Client: The target is HpaR, the homoprotocatechuate degradation operon regulator from Nocardia, and the site is an alanine-rich helical surface.

Target sequence: MAPESLTARLVTASRQLTAAVEAVLAAEQLTVDDWLVVEALAGVDELAMTDLRARTLTSAPTLSRVVDRLATRALLFREVDATDRRRVRLHLSKRGEALHRRVRPLVAEAEQAWSAARPAAEPV

Starting nanobody: EVQLVESGGGLVQPGGSLTLSCAASGSTSGFYVMAWYRQAPGKKRELVAGIFQGGLLLYADSVKGRFTISRDNAKNSVYLQMNSLRAEDTAVYYCAVLKYGRDGSVHWGQGTLVTVSS

The predicted pose of the binder on its target:
């Protein structure tokens, strides 16, 4: 049996972790893409759309759909830049902040369970 | 187009045991997570245990060592063995599956009530 390539190990690890996190997020009706946006906004006062794309590595169409869905749920809101109306800044709402505080430890538990279940010889 | 039917709930004394069952029918290909969630009165729904493609198991800390999730792929069924039950385990238990596909959505059962009471 040949050792797996680095690519195979990372892709497989990513899929396993994502599934574990998705199971936690399902109780909150969130996807992993939703969560990545919430988490990126939780660490800062605001982000421009371009910065959010860079931090989450999410395609523009997918990110737009995620932002729209989270805004519809009142978890984030948009603010038009006072000096350039084509620029949009994103903020986590109070509801979004509360969701992040509640869900983050549950996501961490799933991450820890995944990490503990991995073979000891596979660093990530 | 996925139907999930839970069974096995009921009234049980503290320290007792129950086995919950969930049978999936309809469009049953592409399940990558089969899981149990619960919702106690006045509380938010929470993940209790999950079984993942590739065999990974996840348990909530509150149930580790007491609950065991398993599945029977031939029957498209998932089970939750609940031992050493406590009053705080009282809840409606929901089976759920996460399925690959265009929608990428979670499919929920109707729930089965577990009451742990003297």
């Amino acid at each position: 049996m040949a050792p797996e390539s680095l690519t195979a190990r990372l892709v497989t690890a990513s899929r396993q972790l994502t599934a574990a996190v998705e199971a936690v997020l399902a109780a909150e009706q969130l996807t992993v893409d939703d969560w990545l946006v919430v988490e990126a906004l939780a660490g800062v006062d605001e982000l421009a759309m371009t910065d959010l794309r860079a931090r989450t590595l999410t395609s523009a169409p997918t990110l737009s759909r995620v932002v729209d869905r989270l805004a519809t749920r009142a978890l984030l809101f948009r603010e038009v830049d006072a000096t350039d109306r084509r620029r949009v800044r994103l903020h986590l709402s109070k509801r979004g902040e509360a969701l992040h505080r509640r869900v983050r430890p549950l996501v961490a538990e799933a991450e820890q369970a995944w990490s503990a279940a991995r073979p000891a010889a596979e660093p990530v | 187009e996925v139907q999930l039917v839970e069974s096995g709930g009921g009234l049980v004394q503290p320290g007792g045991s129950l086995t919950l069952s969930c049978a999936a029918s309809g469009s049953t290909s592409g399940f990558y997570v089969m899981a149990w969630y619960r919702q106690a009165p006045g509380k938010k729904r929470e993940l209790v245990a999950g079984i993942f493609q590739g065999g990974l198991l996840l348990y909530a800390d509150s149930v580790k060592g007491r609950f065991t999730i398993s599945r029977d792929n031939a029957k498209n069924s998932v089970y939750l063995q609940m031992n050493s039950l406590r009053a705080e385990d009282t809840a409606v238990y929901y089976c759920a599956v996460l399925k690959y596909g265009r929608d990428g959505s979670v499919h929920w059962g109707q729930g089965t009530l577990v009451t742990v009471s003297s």

Consultant: Every structure and binding effect here is a computed estimate that experiments would have to confirm. Residues are numbered sequentially along each chain, without an antibody scheme, and all mutations are in the binder.

Client: What about arginine in place of Phe52 in CDR2, with valine in place of Leu98 in CDR3?

Consultant: That variant is far less likely to bind, by the model. Phe52 covers the target's Ala19, Ala20 and Ala23, and Leu98 meets its Glu22; once they change, no reliable complex emerges. A charge may suit that nonpolar patch poorly.

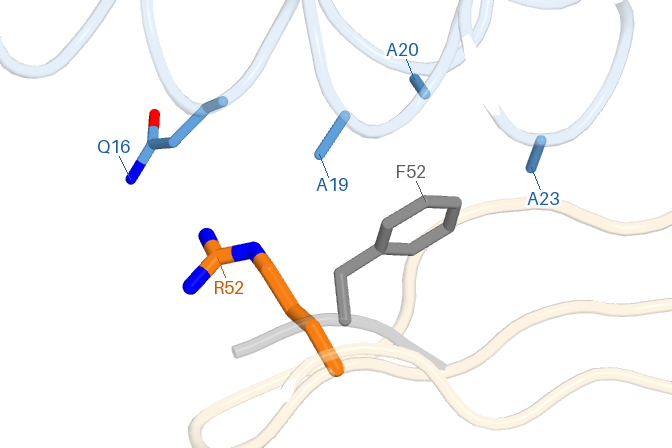
Arginine (orange) in place of Phe52 (gray), overlaid on the earlier pose, with target Gln16, Ala19, Ala20 and Ala23 in blue. Throughout, dashed lines are the polar contacts of just the one model drawn; only those that persist from model to model count as bonds in the text.

Client: And tryptophan in place of Phe52, with tyrosine in place of Leu98?

Consultant: Predicted affinity is much lower, and the binder's placement is uncertain. Larger rings might crowd the same alanines and Glu22, though either mutation could be responsible.

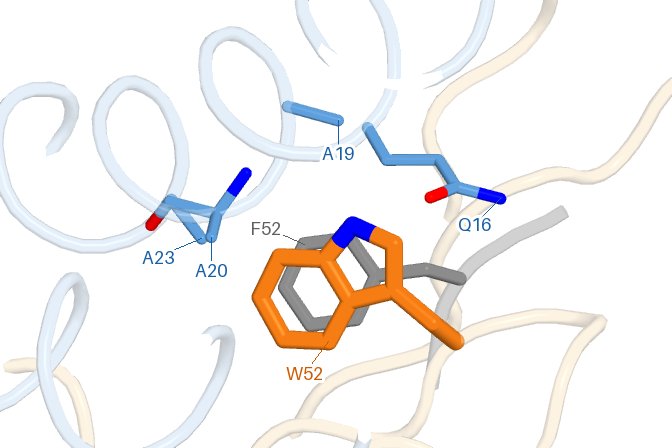
Tryptophan in place of Phe52, beside target Ala19, Ala20 and Ala23.

Client: Arginine in place of Gly104, in CDR3?

Consultant: Predicted binding is about the same, so the start remains the running best. Arginine reaches target Thr31, where glycine had no stable partner, and binder Tyr100 meets target Ala19 and Glu22. Perhaps offsetting this, Glu22 loses its hydrogen bond to binder Tyr32 and its contact with Leu98.

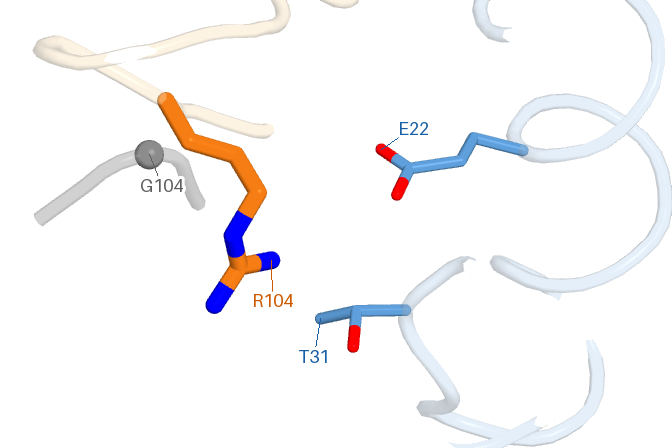
Arginine in place of Gly104, with target Glu22 and Thr31.

Client: Asparagine in place of Val33 in CDR1, with phenylalanine in place of Leu58 in CDR2?

Consultant: This is predicted to bind better and becomes the running best. Phe58 keeps leucine's contact with target Ala110 and adds Glu109, while Asn33 only grazes target Ala19, where valine rested. Binder Leu98 shifts from target Glu22 to Ala23, and binder Tyr32 loses its Ala19 contact and Glu22 hydrogen bond. This pair alone cannot show which mutation helps.

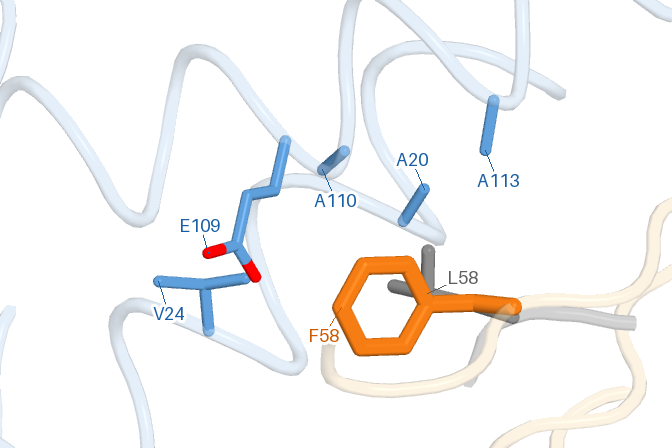
Phenylalanine in place of Leu58, near target Glu109 and Ala110.

Client: On that background, valine in place of Phe52?

Consultant: Computed affinity hardly moves, so Phe52 stays. Valine keeps only Ala19 of the target's alanine patch, and binder Phe58 leaves Glu109 and Ala110 for Ala20. Target Gln16 gains a backbone hydrogen bond from binder Gln53 and contact with Leu56, which may compensate.

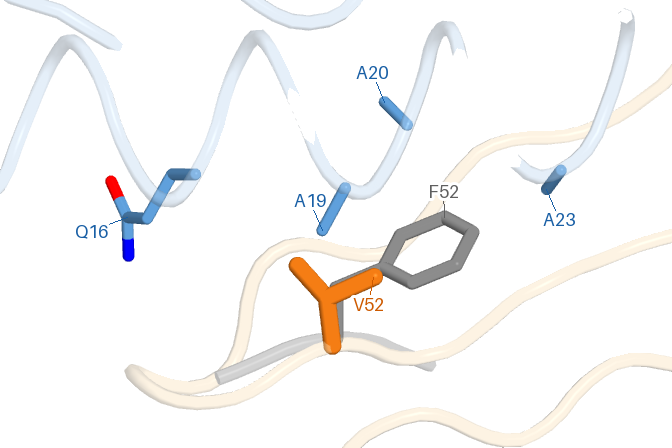
Valine in place of Phe52, with target Gln16, Ala19, Ala20 and Ala23.

Client: Tryptophan in place of Phe58, and arginine in place of Leu98?

Consultant: The pair is computed to be strongly unfavorable, with no dependable bound arrangement. Tryptophan may be too bulky where Phe58 meets target Glu109 and Ala110, or arginine too polar for Leu98's spot against target Ala23.

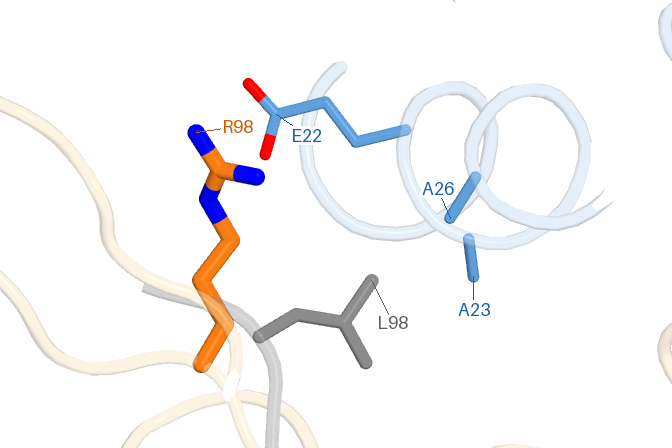
Arginine in place of Leu98, overlaid on the earlier pose near target Glu22, Ala23 and Ala26.

Client: Arginine in place of Gln53 in CDR2, plus histidine in place of Lys99 in CDR3?

Consultant: Binding is predicted to be far worse. The old residues lightly brush target Gln16 and Glu22, respectively, and the variant cannot be placed reliably. Losing lysine's charge near Glu22 might matter, but such faint contacts explain little.

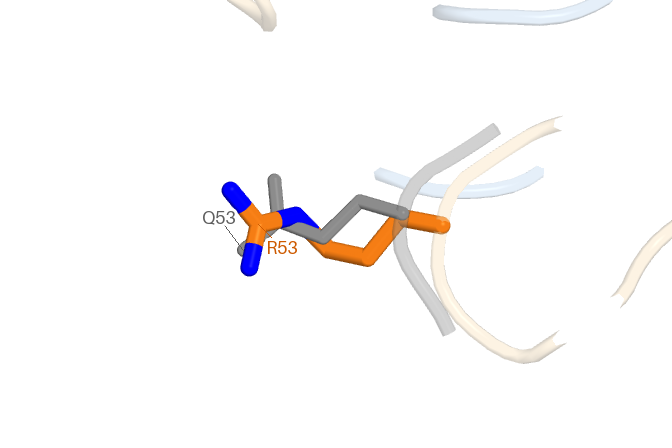
Arginine in place of Gln53, with no target residue close enough to draw.

Client: Just serine in place of Gly54, in CDR2?

Consultant: By the model, this alone makes binding much less likely. Gly54 merely skims target Gln16, yet serine leaves no convincing complex. The loop may need a backbone shape that glycine adopts easily, or lack room for a side chain.

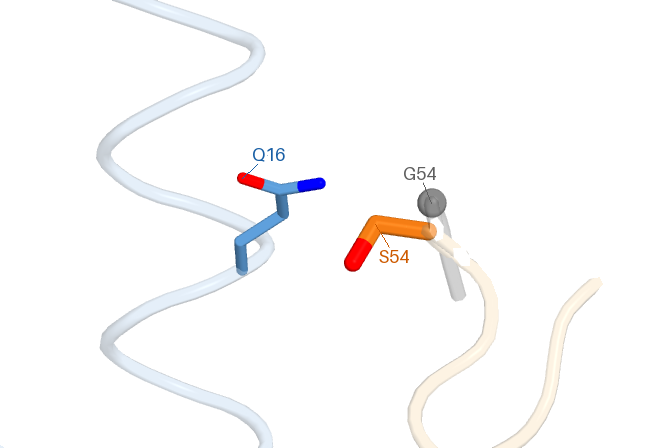
Serine in place of Gly54, overlaid on the earlier pose beside target Gln16.

Client: Alanine in place of Gly54, with histidine in place of Phe58?

Consultant: Predicted affinity is far lower, and no clear docking remains. Alanine could pose the same problem as serine near target Gln16, while the more polar histidine may not reproduce phenylalanine's packing against target Glu109 and Ala110.

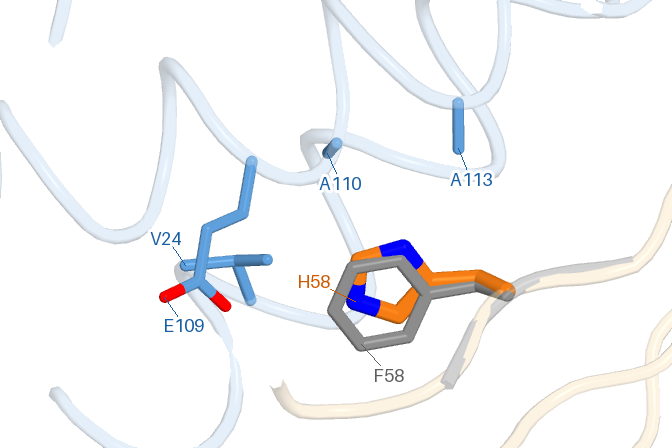
Histidine in place of Phe58, overlaid on the earlier pose near target Glu109 and Ala110.

Client: What does leucine in place of Phe58 do?

Consultant: It is computed to be favorable and joins the running best. Leucine keeps target Ala110 and gives up Glu109, while binder Gln53 gains a backbone hydrogen bond to Gln16 and binder Leu56 reaches Ala113. The smaller side chain may let CDR2 settle closer. Only Asn33 now differs from the start, which isolates it as a predicted benefit.

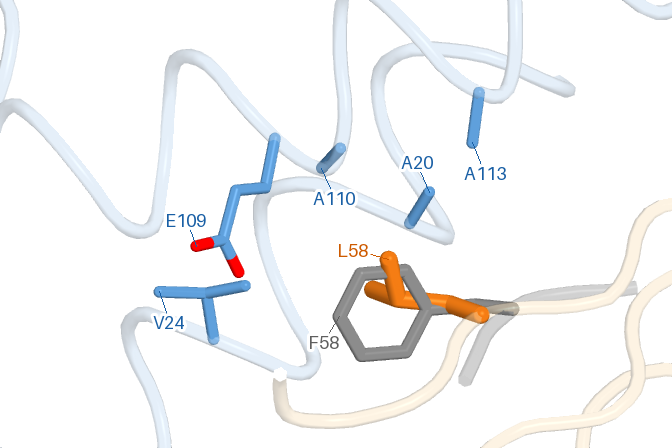
Leucine in place of Phe58, with target Glu109, Ala110 and Ala113.

Client: Valine in place of Asn33, with glutamate in place of Asp103 in CDR3?

Consultant: This variant is predicted to bind much worse. Val33 rests against target Ala19 again and binder Tyr32 regains Ala19 and Glu22, but the hydrogen bond to target Gln16 disappears, as do Leu56's contact with Ala113 and Leu98's with Ala23. Neither residue at 103 holds a target contact, so valine is the likelier cause, perhaps favoring CDR1 contacts at CDR2's expense.

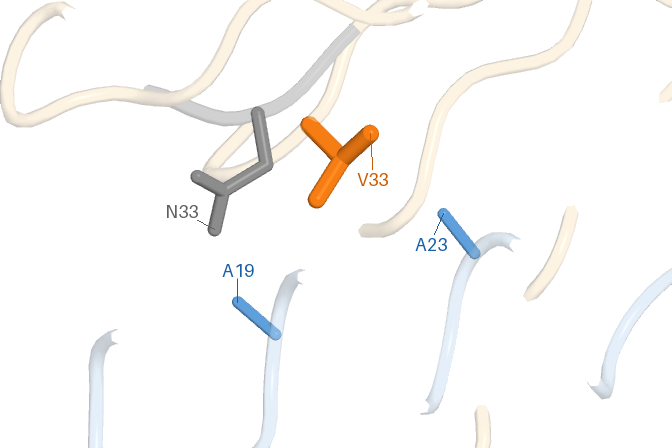
Valine in place of Asn33, beside target Ala19 and Ala23.

Client: Histidine in place of Leu56 and methionine in place of Leu58, both in CDR2?

Consultant: The model makes binding far less likely and finds no trustworthy pose. Leu56 lies against target Gln16, Ala113 and Trp114, and Leu58 against Ala110. That largely nonpolar surface may prefer leucines to a polar ring or a more flexible chain.

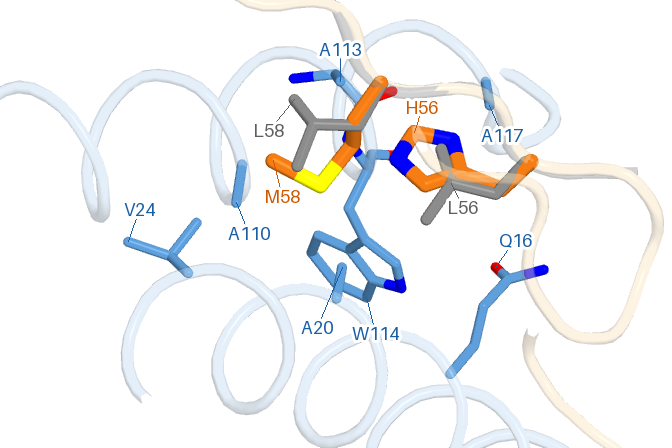
Histidine in place of Leu56 and methionine in place of Leu58, overlaid on the earlier pose near target Ala110, Ala113 and Trp114.

Client: Tyrosine in place of Leu58, with histidine in place of Tyr100 in CDR3?

Consultant: Predicted affinity is lower. Tyr58 keeps target Ala110 and adds packing and a hydrogen bond with Glu109, and His100 grazes target Glu22 where tyrosine had no lasting contact. However, binder Leu56 loses Ala113, so the added bond may come at the cost of fit nearby.

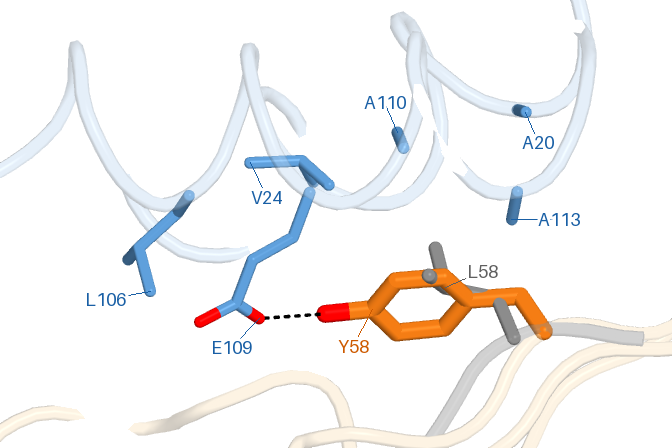
Tyrosine in place of Leu58, with target Glu109, Ala110 and Ala113.

Client: Threonine in place of Gln53, and lysine in place of Gly101 in CDR3?

Consultant: Together they are computed to be unfavorable. Thr53 touches target Gln16 without the backbone hydrogen bond, Lys101 stays unengaged like the glycine, and framework Lys44 loses its packing against target Arg102. The missing bond is one plausible cause.

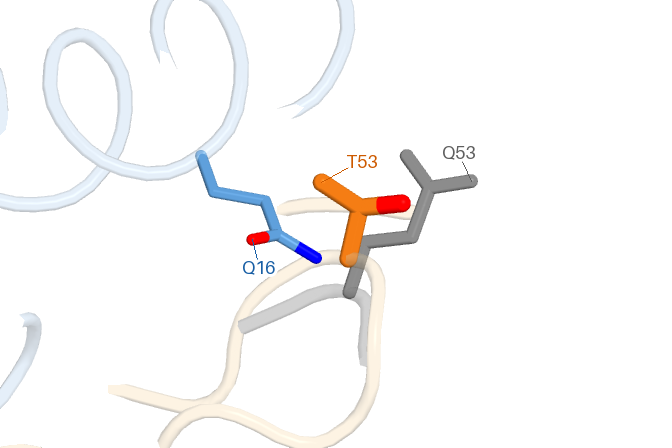
Threonine in place of Gln53, beside target Gln16.

Client: Glutamine in place of Tyr32 in CDR1, with valine in place of Phe52?

Consultant: Predicted affinity is higher, and both enter the running best. Neither residue at 32 steadily engages the target, and Val52 keeps target Ala19 and Ala20 but releases Ala23. Binder Leu58 gains Ala20 and Asp61 gains Glu109, while binder Tyr37 loses packing against Ala23, and Leu56 against Ala113. Valine was neutral on an earlier background, so neither mutation earns sole credit.

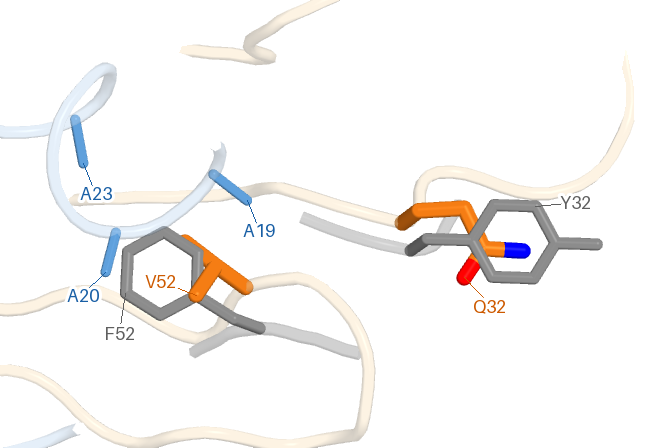
Valine in place of Phe52 and glutamine in place of Tyr32, with target Ala19, Ala20 and Ala23.

Client: Threonine in place of Leu56, and aspartate in place of Leu58?

Consultant: That is predicted to bind far worse. The pose changes: Thr56 trades target Gln16 and Trp114 for Asp68, and Asp58 trades target Ala20 and Ala110 for Arg69 and Thr72. These short polar side chains probably remove a hydrophobic anchor.

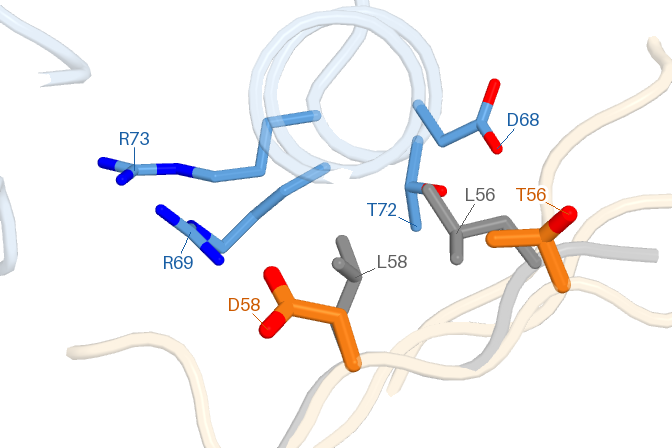
Threonine in place of Leu56 and aspartate in place of Leu58, with the old binder overlaid on the new pose near target Asp68, Arg69 and Thr72.

Client: Serine in place of Gly54, with valine in place of Leu56?

Consultant: Computed affinity is much lower, without a well-defined complex. Serine near target Gln16 was enough for that before, so it is unclear whether shortening Leu56, which meets target Gln16 and Trp114, adds harm.

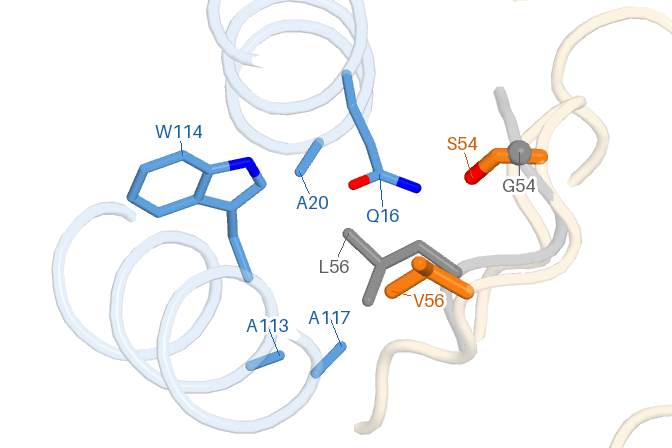
Serine in place of Gly54 and valine in place of Leu56, overlaid on the earlier pose near target Gln16 and Trp114.

Client: Histidine in place of Gly54, with tyrosine in place of Leu58?

Consultant: This is far less likely to bind, by the model, and its position is unresolved. Losing glycine beside target Gln16 probably contributes, and tyrosine may fit target Ala20 and Ala110 less well than leucine.

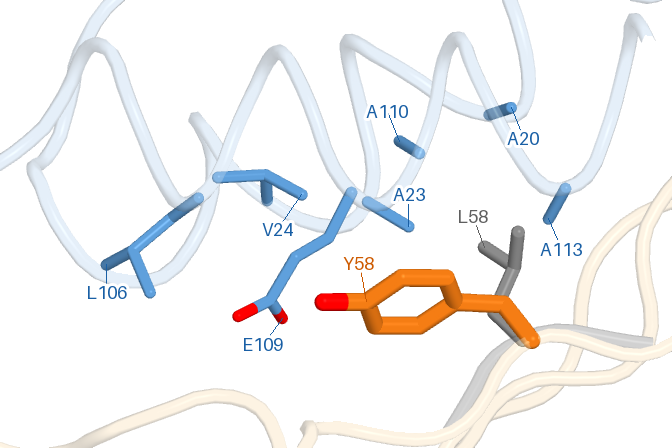
Tyrosine in place of Leu58, overlaid on the earlier pose near target Ala20, Glu109 and Ala110.

Client: Which variant is best overall?

Consultant: The one with glutamine in place of Tyr32, asparagine in place of Val33 and valine in place of Phe52. It is predicted to bind far better than the start, with a confidently modelled interface.

Its sequence: EVQLVESGGGLVQPGGSLTLSCAASGSTSGFQNMAWYRQAPGKKRELVAGIVQGGLLLYADSVKGRFTISRDNAKNSVYLQMNSLRAEDTAVYYCAVLKYGRDGSVHWGQGTLVTVSS

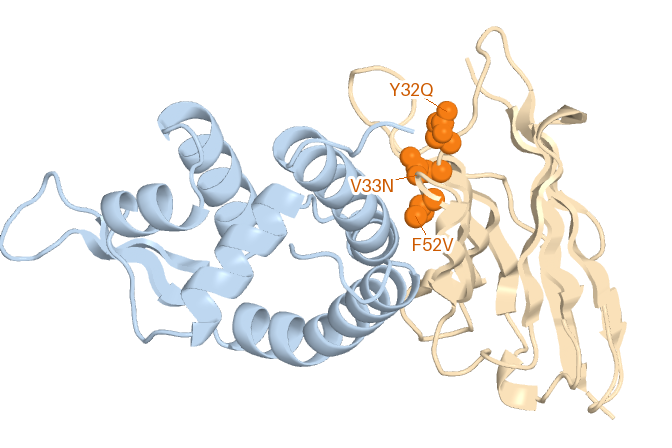
The final complex, with the target pale blue, the binder pale orange and side chains that differ from the start as orange spheres.

Client: So what does this target want from a binder?

Consultant: The predictions favor a compact, hydrophobic CDR2: valine or phenylalanine at 52 over target Ala19 and Ala20, Leu56 against target Gln16 and Trp114, and Leu58 against target Ala20 and Ala110. They also favor Gly54, Gln53 with its backbone hydrogen bond to Gln16, and asparagine over valine at 33.

In the framework, never varied here, Tyr37 hydrogen-bonds to the backbone of target Ala23 and meets Ala27, while Leu47 covers target Ala23 and Val24. In CDR3, nonpolar Leu98 meets target Ala23 and positive Lys99 meets target Glu22.

The clearest thing to avoid is replacing Gly54. Paired mutations also argue, less directly, against arginine or tryptophan at 52, polar residues at 56 or 58, and replacing Leu98. At 58, leucine is computed to be more favorable than phenylalanine, even though the ring reaches farther across the target.